Single-residue edits to a minibinder against a Gemmatimonadota response regulator

The target was a response regulator from Gemmatimonadota, possibly a single domain of the full protein.

Target sequence: MASPTVLLVDANEDSRLIYAAALRHHGLDVVAHECCEAAVECARVQPPDIIVLALTYATGPGWTALRTLKEDPATASIPILGVSTTGLPEHRDRALAMGCAAFLVKPVPPLQLLAVARDFLEGAHAAVA

Starting binder sequence: GPTIAEHEARIAELREILAPILADLGSPDNLLKRDADFVELDRANEAVRVLKAEERRRNGLPQ

Predicted structure:
């Protein structure tokens, strides 16, 4: 009966506000963080049903957070949607190998993000472009 | 191409266009109608990030 919870992690304020508004309007609870380290701690204390994680840089805090979340048994089972501004095959392959459930390249329309998140939350497996 | 200031001005303009939609709890379909504005906003934010990183590199500042 409780609404699924999305942990949304993105340093970009516009992305956080827009994605949170779209997801909330469609029945999801959203906890948003700009800081990856705070988000990892939040996920440990109050595990969400899905994480949307910005992986914009080739190296950086998003990749460290991904590793930490997948190495910790308390959070390893939570699906993580990686979102990046670059679609380089190397970044996609790395994200999937590290355990992301999907990899999306910005700009991601808000309703596309919702559709992908719902597929994992509802247990349905759908092809996502 | 556009300068940082020109991108920031466009970002501010797009935020004003989008703010009523984000504040209107009764109209989620407005988000679909504004996909192009969301895309442009994402592109402008990324352009600013890249240009600022280039400016720091040219000026010898830490990234």
């Amino acid at each position: 009966m409780a609404s699924p919870t999305v942990l949304l992690v993105d340093a970009n304020e516009d992305s956080r506000l827009i994605y949170a508004a779209a997801l909330r309007h469609h029945g999801l609870d959203v906890v948003a963080h700009e800081c990856c380290e705070a988000a990892v701690e939040c996920a440990r204390v109050q595990p969400p049903d899905i994480i949307v994680l910005a992986l914009t840089y080739a190296t950086g805090p998003g990749w460290t957070a991904l590793r930490t979340l997948k190495e910790d048994p308390a959070t390893a089972s939570i699906p993580i949607l990686g979102v990046s501004t670059t679609g380089l095959p190397e970044h996609r392959d790395r994200a999937l190998a590290m355990g992301c459930a999907a990899f999306l390249v910005k700009p991601v329309p808000p309703l596309q993000l919702l559709a992908v998140a719902r597929d994992f939350l509802e247990g349905a497996h759908a092809a996502v472009a | 191409g556009p300068t940082i200031a020109e991108h920031e001005a466009r970002i501010a303009e797009l935020r004003e266009i989008l703010a009523p939609i984000l504040a209107d709890l009764g109209s989620p379909d407005n988000l679909l109608k504004r996909d192009a504005d969301f895309v442009e906003l994402d592109r402008a934010n990324e352009a600013v990030r890249v240009l600022k990183a280039e400016e720091r590199r040219r000026n010898g500042l830490p990234q």

All structures and binding outcomes described here were computed, and none was measured.

The first mutant changed binder Ala53 to Arg and was predicted to bind about as well as its parent, the starting design. Neither side chain at this site in the second helix made steady contact with the target, so the added length and charge found no partner. The parent was retained.

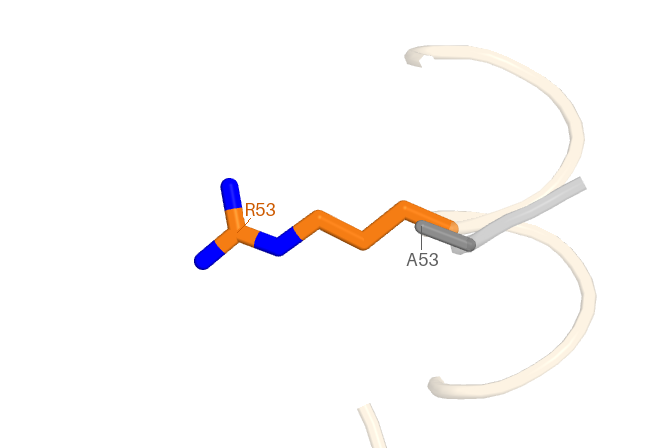
Ala53 to Arg, with the old side chain in gray and the new one in orange; target residues, blue in the close-ups, are too distant to be drawn here. Throughout, dashed lines are the polar contacts of just the one model drawn; the description keeps to bonds found in a majority of the models.

Changing Leu25 to Arg, in the loop between the binder's helices, left predicted affinity essentially unchanged. The leucine had only grazed target His25, and the arginine had no lasting contact. Elsewhere, binder Phe38 gained packing against target Ser15, while binder Asn45 lost a hydrogen bond to target Asn12. The edit was not kept.

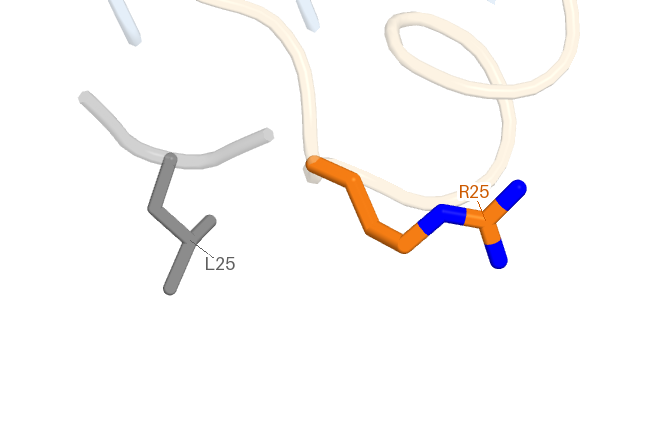
Leu25 to Arg, with the old binder laid onto the new pose and no target residue near enough to draw.

Pro28 to Tyr was predicted to diminish binding. The proline, early in the second helix, had packed against target His25 and His26, whereas the mutant could not be placed on the target with confidence. A large aromatic ring may fit poorly where the compact proline sat, or the helix may have depended on proline's rigidity.

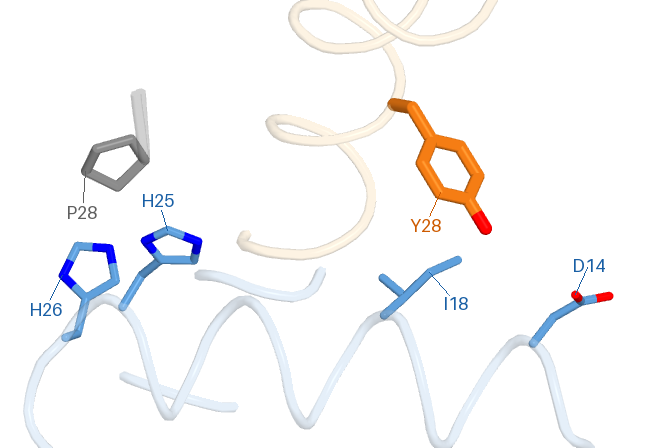
Pro28 to Tyr, laid onto the parent's pose, with target Asp14, Ile18, His25 and His26.

The calculation disfavored Arg15 to Met, in the first helix. The arginine had packed against target Asp14 and formed a salt bridge with it, and the mutant yielded no reliable binding pose. Methionine is also long and flexible but carries no charge, which suggests that the charge pairing helped to position the binder.

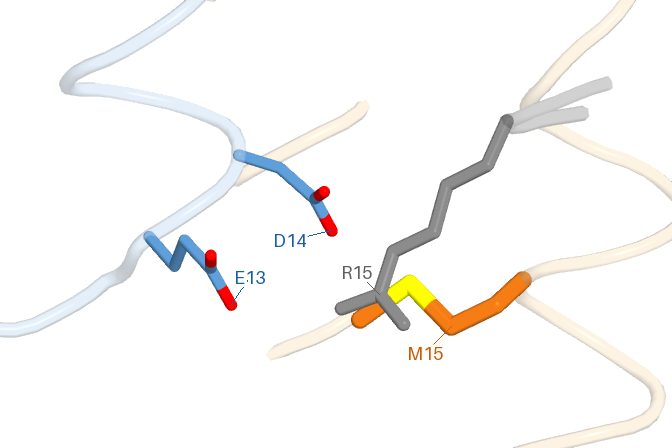
Arg15 to Met, laid onto the parent's pose, with target Glu13 and Asp14.

With Leu18 changed to Ile, the modelled interface neither improved nor deteriorated. This first-helix leucine had only brushed target Ile18, and the isoleucine packed against it. The closer hydrophobic contact brought no evident benefit, and the parent stood.

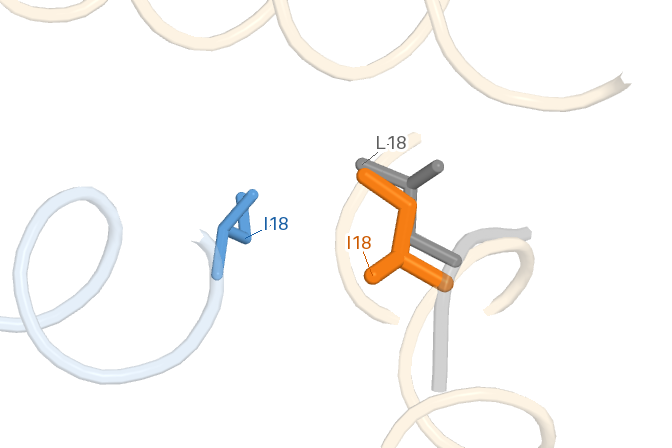
Leu18 to Ile in the binder, beside the target's Ile18.

Leu31 to Met was also neutral in the calculation and was not adopted. In the second helix, the leucine had packed against target Ala22, whereas the methionine lay against target Pro110 and Leu111. One nonpolar contact patch appeared to have been traded for another of similar value.

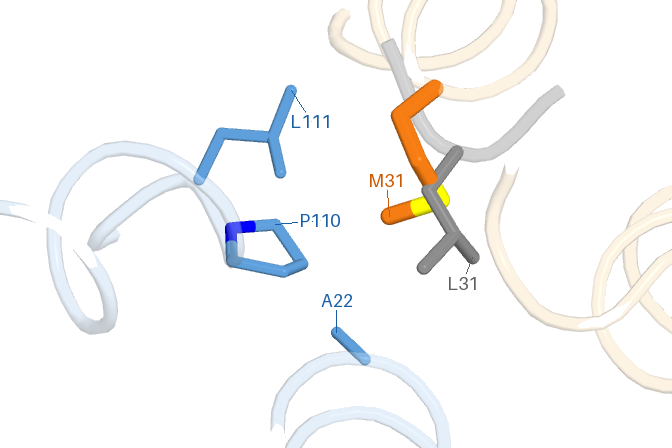
Leu31 to Met, with target Ala22, Pro110 and Leu111.

Asp37 to Tyr was predicted to boost binding greatly, and this mutant became the parent. Neither residue at this second-helix position was in steady contact with the target, so direct contacts did not explain the result. Nearby, binder Arg34 gained packing against target Ala22, and binder Asp35 against target Pro109 and Pro110, while binder Asn45 lost its hydrogen bond to target Asn12. Replacing aspartate, a poor helix former, may have steadied the helix or altered how it settled onto the target.

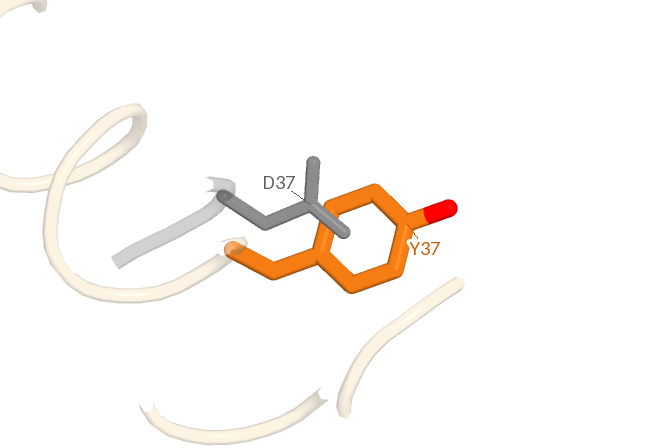
Asp37 to Tyr, with no target residue close enough to be shown.

Predicted affinity fell when Asp42 was changed to Ile in the new parent. The aspartate, in the second helix, had packed against target loop residues Lys106 and Pro107. Isoleucine kept those contacts and added target Ser15, so touching more of the target was not sufficient. Its branched, nonpolar side chain may have been ill suited to these partly polar surroundings.

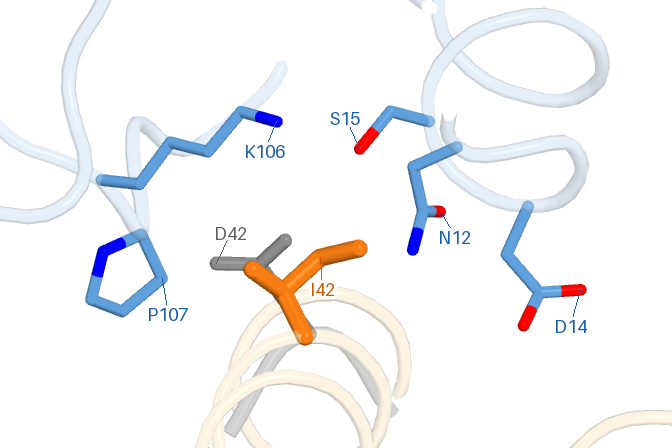
Asp42 to Ile, with target Asn12, Asp14, Ser15, Lys106 and Pro107.

The mutant carrying Leu41 to Ala was predicted to bind much more weakly. The leucine had packed against target Asp14 from the second helix, and with alanine no dependable pose emerged. Shortening the side chain probably removed bulk that supported the interface or the binder's own fold.

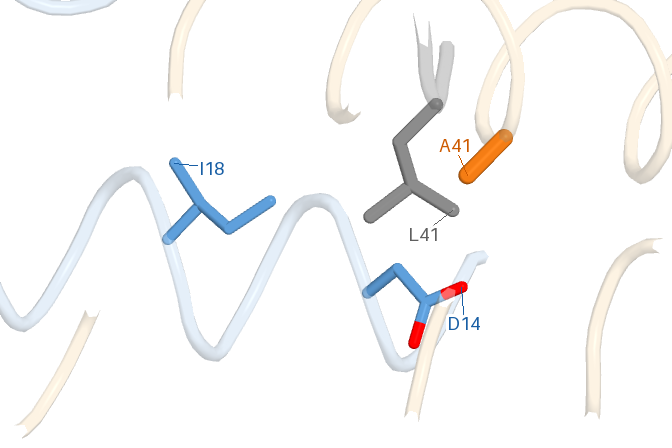
Leu41 to Ala, with target Asp14 and Ile18.

On changing Phe38 to His, the modelled interface deteriorated sharply. The phenylalanine had reached from the second helix to target Ser15, Ile18, Tyr19 and Pro110. Histidine kept all but Ser15 and formed a hydrogen bond to target Tyr19, while binder Leu22 lost its packing against target Ile18. The new bond evidently did not compensate for placing a smaller, more polar ring in a largely hydrophobic site.

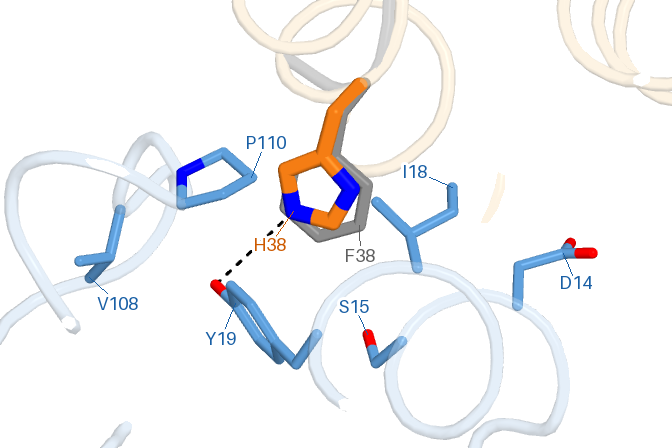
Phe38 to His, with target Asp14, Ser15, Ile18, Tyr19, Val108 and Pro110.

Arg49 to Leu was strongly disfavored by the calculation. Farther along the second helix, the arginine had packed against target loop residues Thr56 and Tyr57 and hydrogen-bonded to Tyr57. Leucine made only glancing contact with them, probably for lack of reach, and could not form the bond. Binder Asp42 gained a hydrogen bond to target Ser15, and binder Leu22 lost its packing against target Ile18.

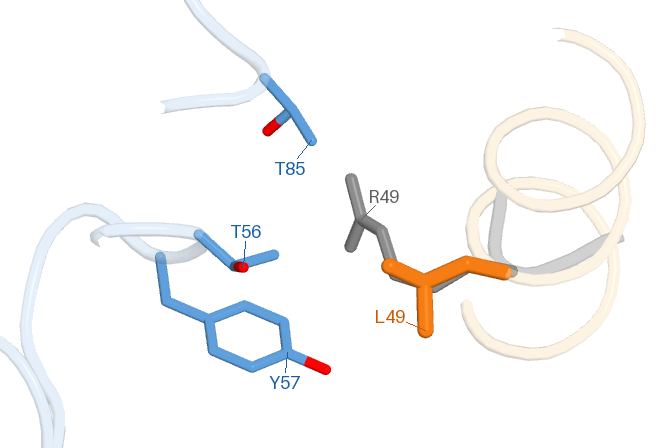
Arg49 to Leu, with target Thr56, Tyr57 and Thr85.

A polar replacement at the same position, Arg49 to Gln, lowered predicted affinity, though less severely. Glutamine only skimmed target Tyr57 and reproduced neither the packing nor the hydrogen bond. Taken with the leucine mutant, this suggested that the site needed arginine's length and guanidinium group, and that polarity alone was insufficient.

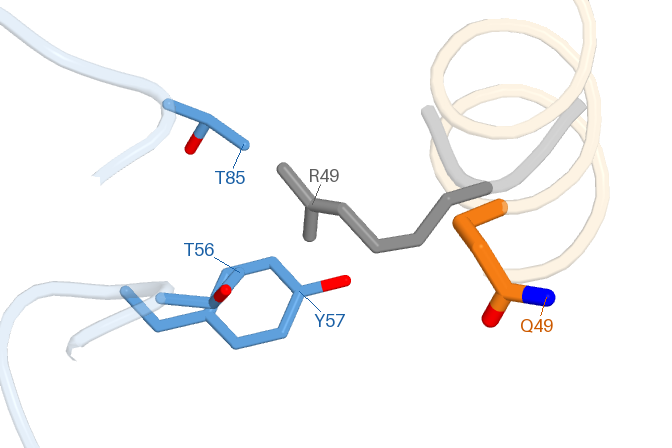
Arg49 to Gln, with target Thr56, Tyr57 and Thr85.

Asn45 to Lys was predicted to weaken binding. The asparagine, in the second helix, had hydrogen-bonded to target Asp14, whereas lysine formed a salt bridge with it and packed against both it and target Asn12. These contacts did not account for the decline. Possibly a short, neutral amide fitted better than another long cation at an aspartate that binder Arg15 already served.

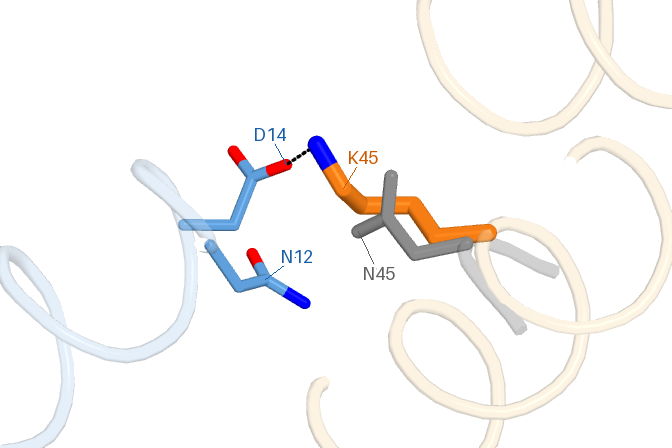
Asn45 to Lys, with target Asn12 and Asp14.

Asp42 to Ser made little difference to predicted binding, and the parent was kept. Serine still packed against target Pro107 but no longer against target Lys106. The negative charge therefore seemed dispensable, and the earlier loss with isoleucine more likely reflected its bulk or hydrophobicity.

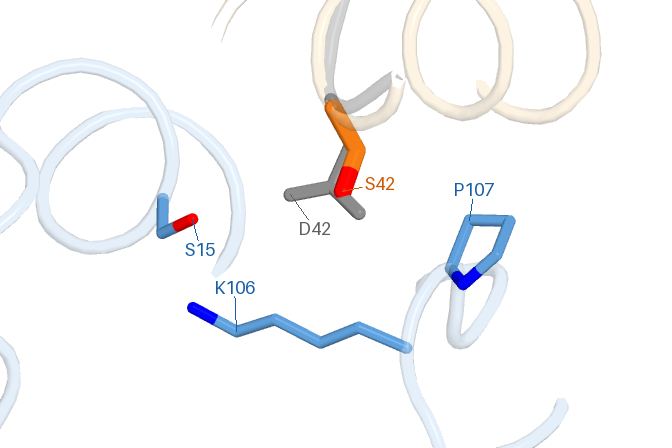
Asp42 to Ser, with target Ser15, Lys106 and Pro107.

Predicted affinity fell steeply with Phe38 to Leu. The phenylalanine had packed against target Ser15, Ile18, Tyr19 and Pro110, but the mutant's placement on the target was uncertain. Leucine preserves hydrophobic character, so the site appeared to require the size or flat shape of the phenyl ring as well.

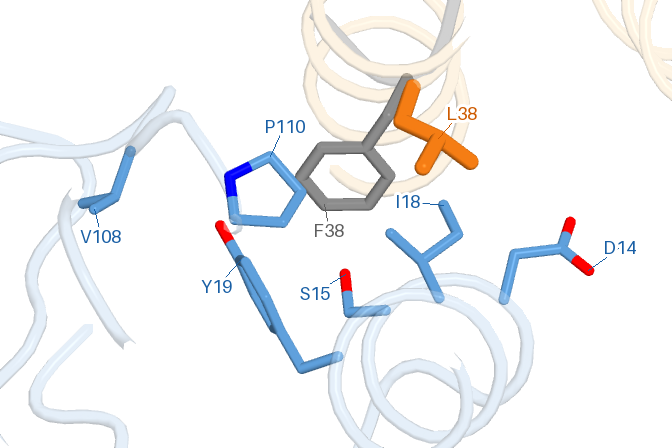
Phe38 to Leu, with target Asp14, Ser15, Ile18, Tyr19, Val108 and Pro110.

The Arg43 to Val mutant was predicted to bind more weakly than the parent. Both side chains packed against target Pro107, leaving the contacts uninformative about the cause. Valine branches close to the backbone and is less suited to helices than arginine, so it may have unsettled the second helix.

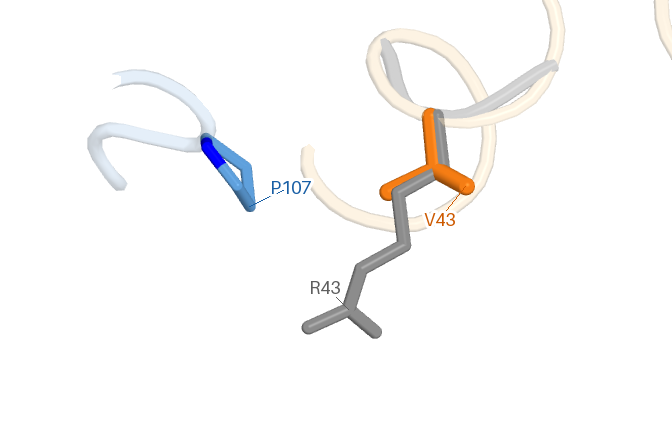
Arg43 to Val, with target Pro107.

Leu31 to Gln was favored by the calculation and was carried forward alongside Tyr37. In this parent, the leucine had only lightly touched target His25 and His26. Glutamine formed a hydrogen bond to target His26, and binder Leu25 gained packing against target Ala21. An amide able to pair with histidine probably offered what leucine and the earlier methionine could not, although methionine had been tested in a different parent.

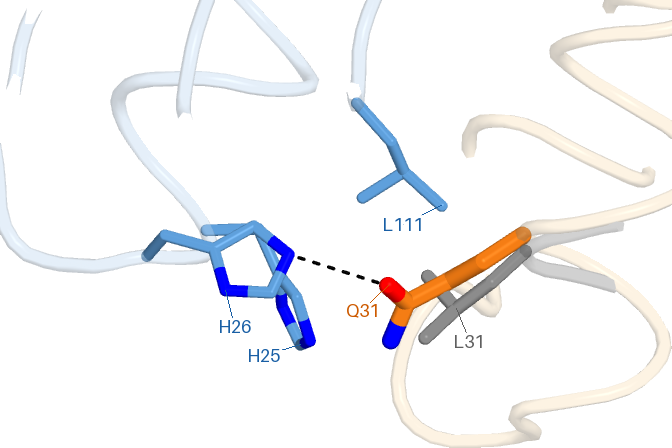
Leu31 to Gln, with target His25, His26 and Leu111.

In the Gln31 parent, Phe38 to Met was predicted to diminish binding markedly. Methionine packed against the same target residues as phenylalanine, namely Ser15, Ile18, Tyr19 and Pro110. Binder Glu46 gained a hydrogen bond to target Thr85, while binder Gln31 lost its bond to target His26. As with histidine and leucine, the likeliest explanation was that the replacement could not fill the site as a rigid, nonpolar phenyl ring did.

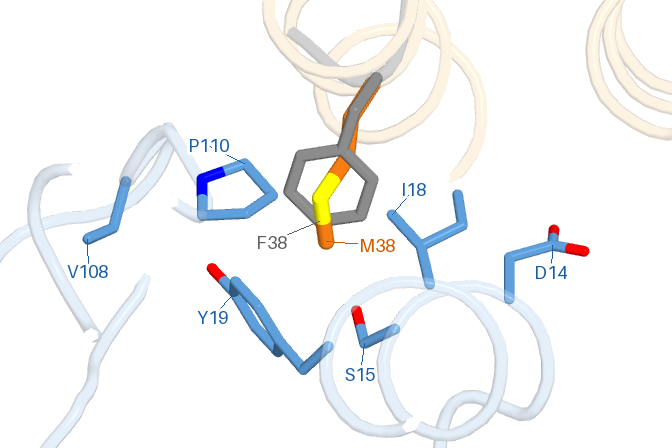
Phe38 to Met, with target Asp14, Ser15, Ile18, Tyr19, Val108 and Pro110.

The modelled interface improved with Arg34 to Met, and the edit was kept. The arginine, in the second helix, had packed against target Ile18, Ala22 and Pro110, and methionine retained these contacts and added target Leu111. Binder Phe38 gained target Val108, whereas binder Leu25 lost target Ala21 and binder Asp35 lost target Pro110. Because the partners of position 34 were all nonpolar, methionine probably supplied the useful packing of arginine without the cost of bringing a charge among them.

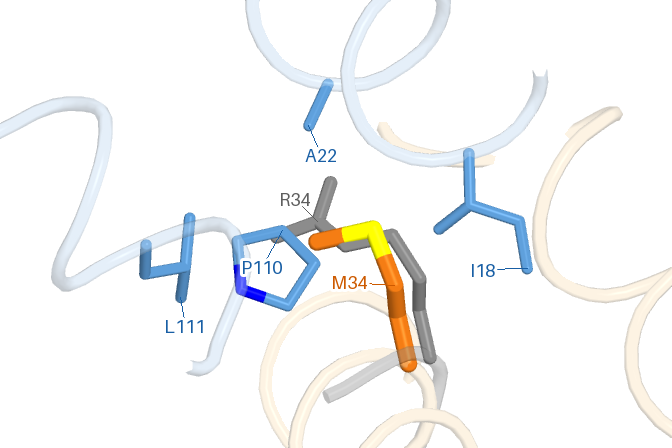
Arg34 to Met, with target Ile18, Ala22, Pro110 and Leu111.

This last mutant was the best design overall, combining Asp37 to Tyr, Leu31 to Gln and Arg34 to Met. It was predicted to bind far more tightly than the starting design, and its interface was modelled with confidence.

Final binder sequence: GPTIAEHEARIAELREILAPILADLGSPDNQLKMDAYFVELDRANEAVRVLKAEERRRNGLPQ

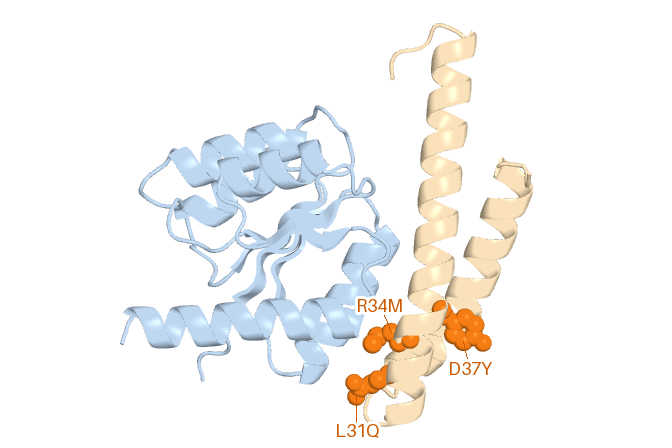
The final complex, with the target in pale blue, the binder in pale orange and the side chains that differ from the start as orange spheres.

Overall, the predictions favored a binder whose second helix covered the hydrophobic surface formed by target Ile18, Tyr19, Ala22, Val108, Pro110 and Leu111. This surface was best served by a phenyl ring at binder position 38 and an uncharged, nonpolar methionine at 34, with Leu41 supplying bulk beside target Asp14. Around it, the favored binder residues were polar: Arg15 for a salt bridge and Asn45 for a hydrogen bond to target Asp14, Gln31 for a hydrogen bond to target His26, and Arg49 to reach target Thr56 and Tyr57. Binder position 42 accepted a small polar residue, either aspartate or serine. Tyrosine at 37 gave the largest predicted gain, apparently indirectly.

The predictions argued against replacing binder Phe38, even with another hydrophobic residue, and against shortening Leu41 or Arg49 or removing the charge of Arg15. They also disfavored tyrosine in place of Pro28, lysine at 45, isoleucine at 42 and valine at 43. An added contact, hydrogen bond or salt bridge did not by itself raise predicted affinity, and the fit of each side chain to its surroundings appeared to matter more.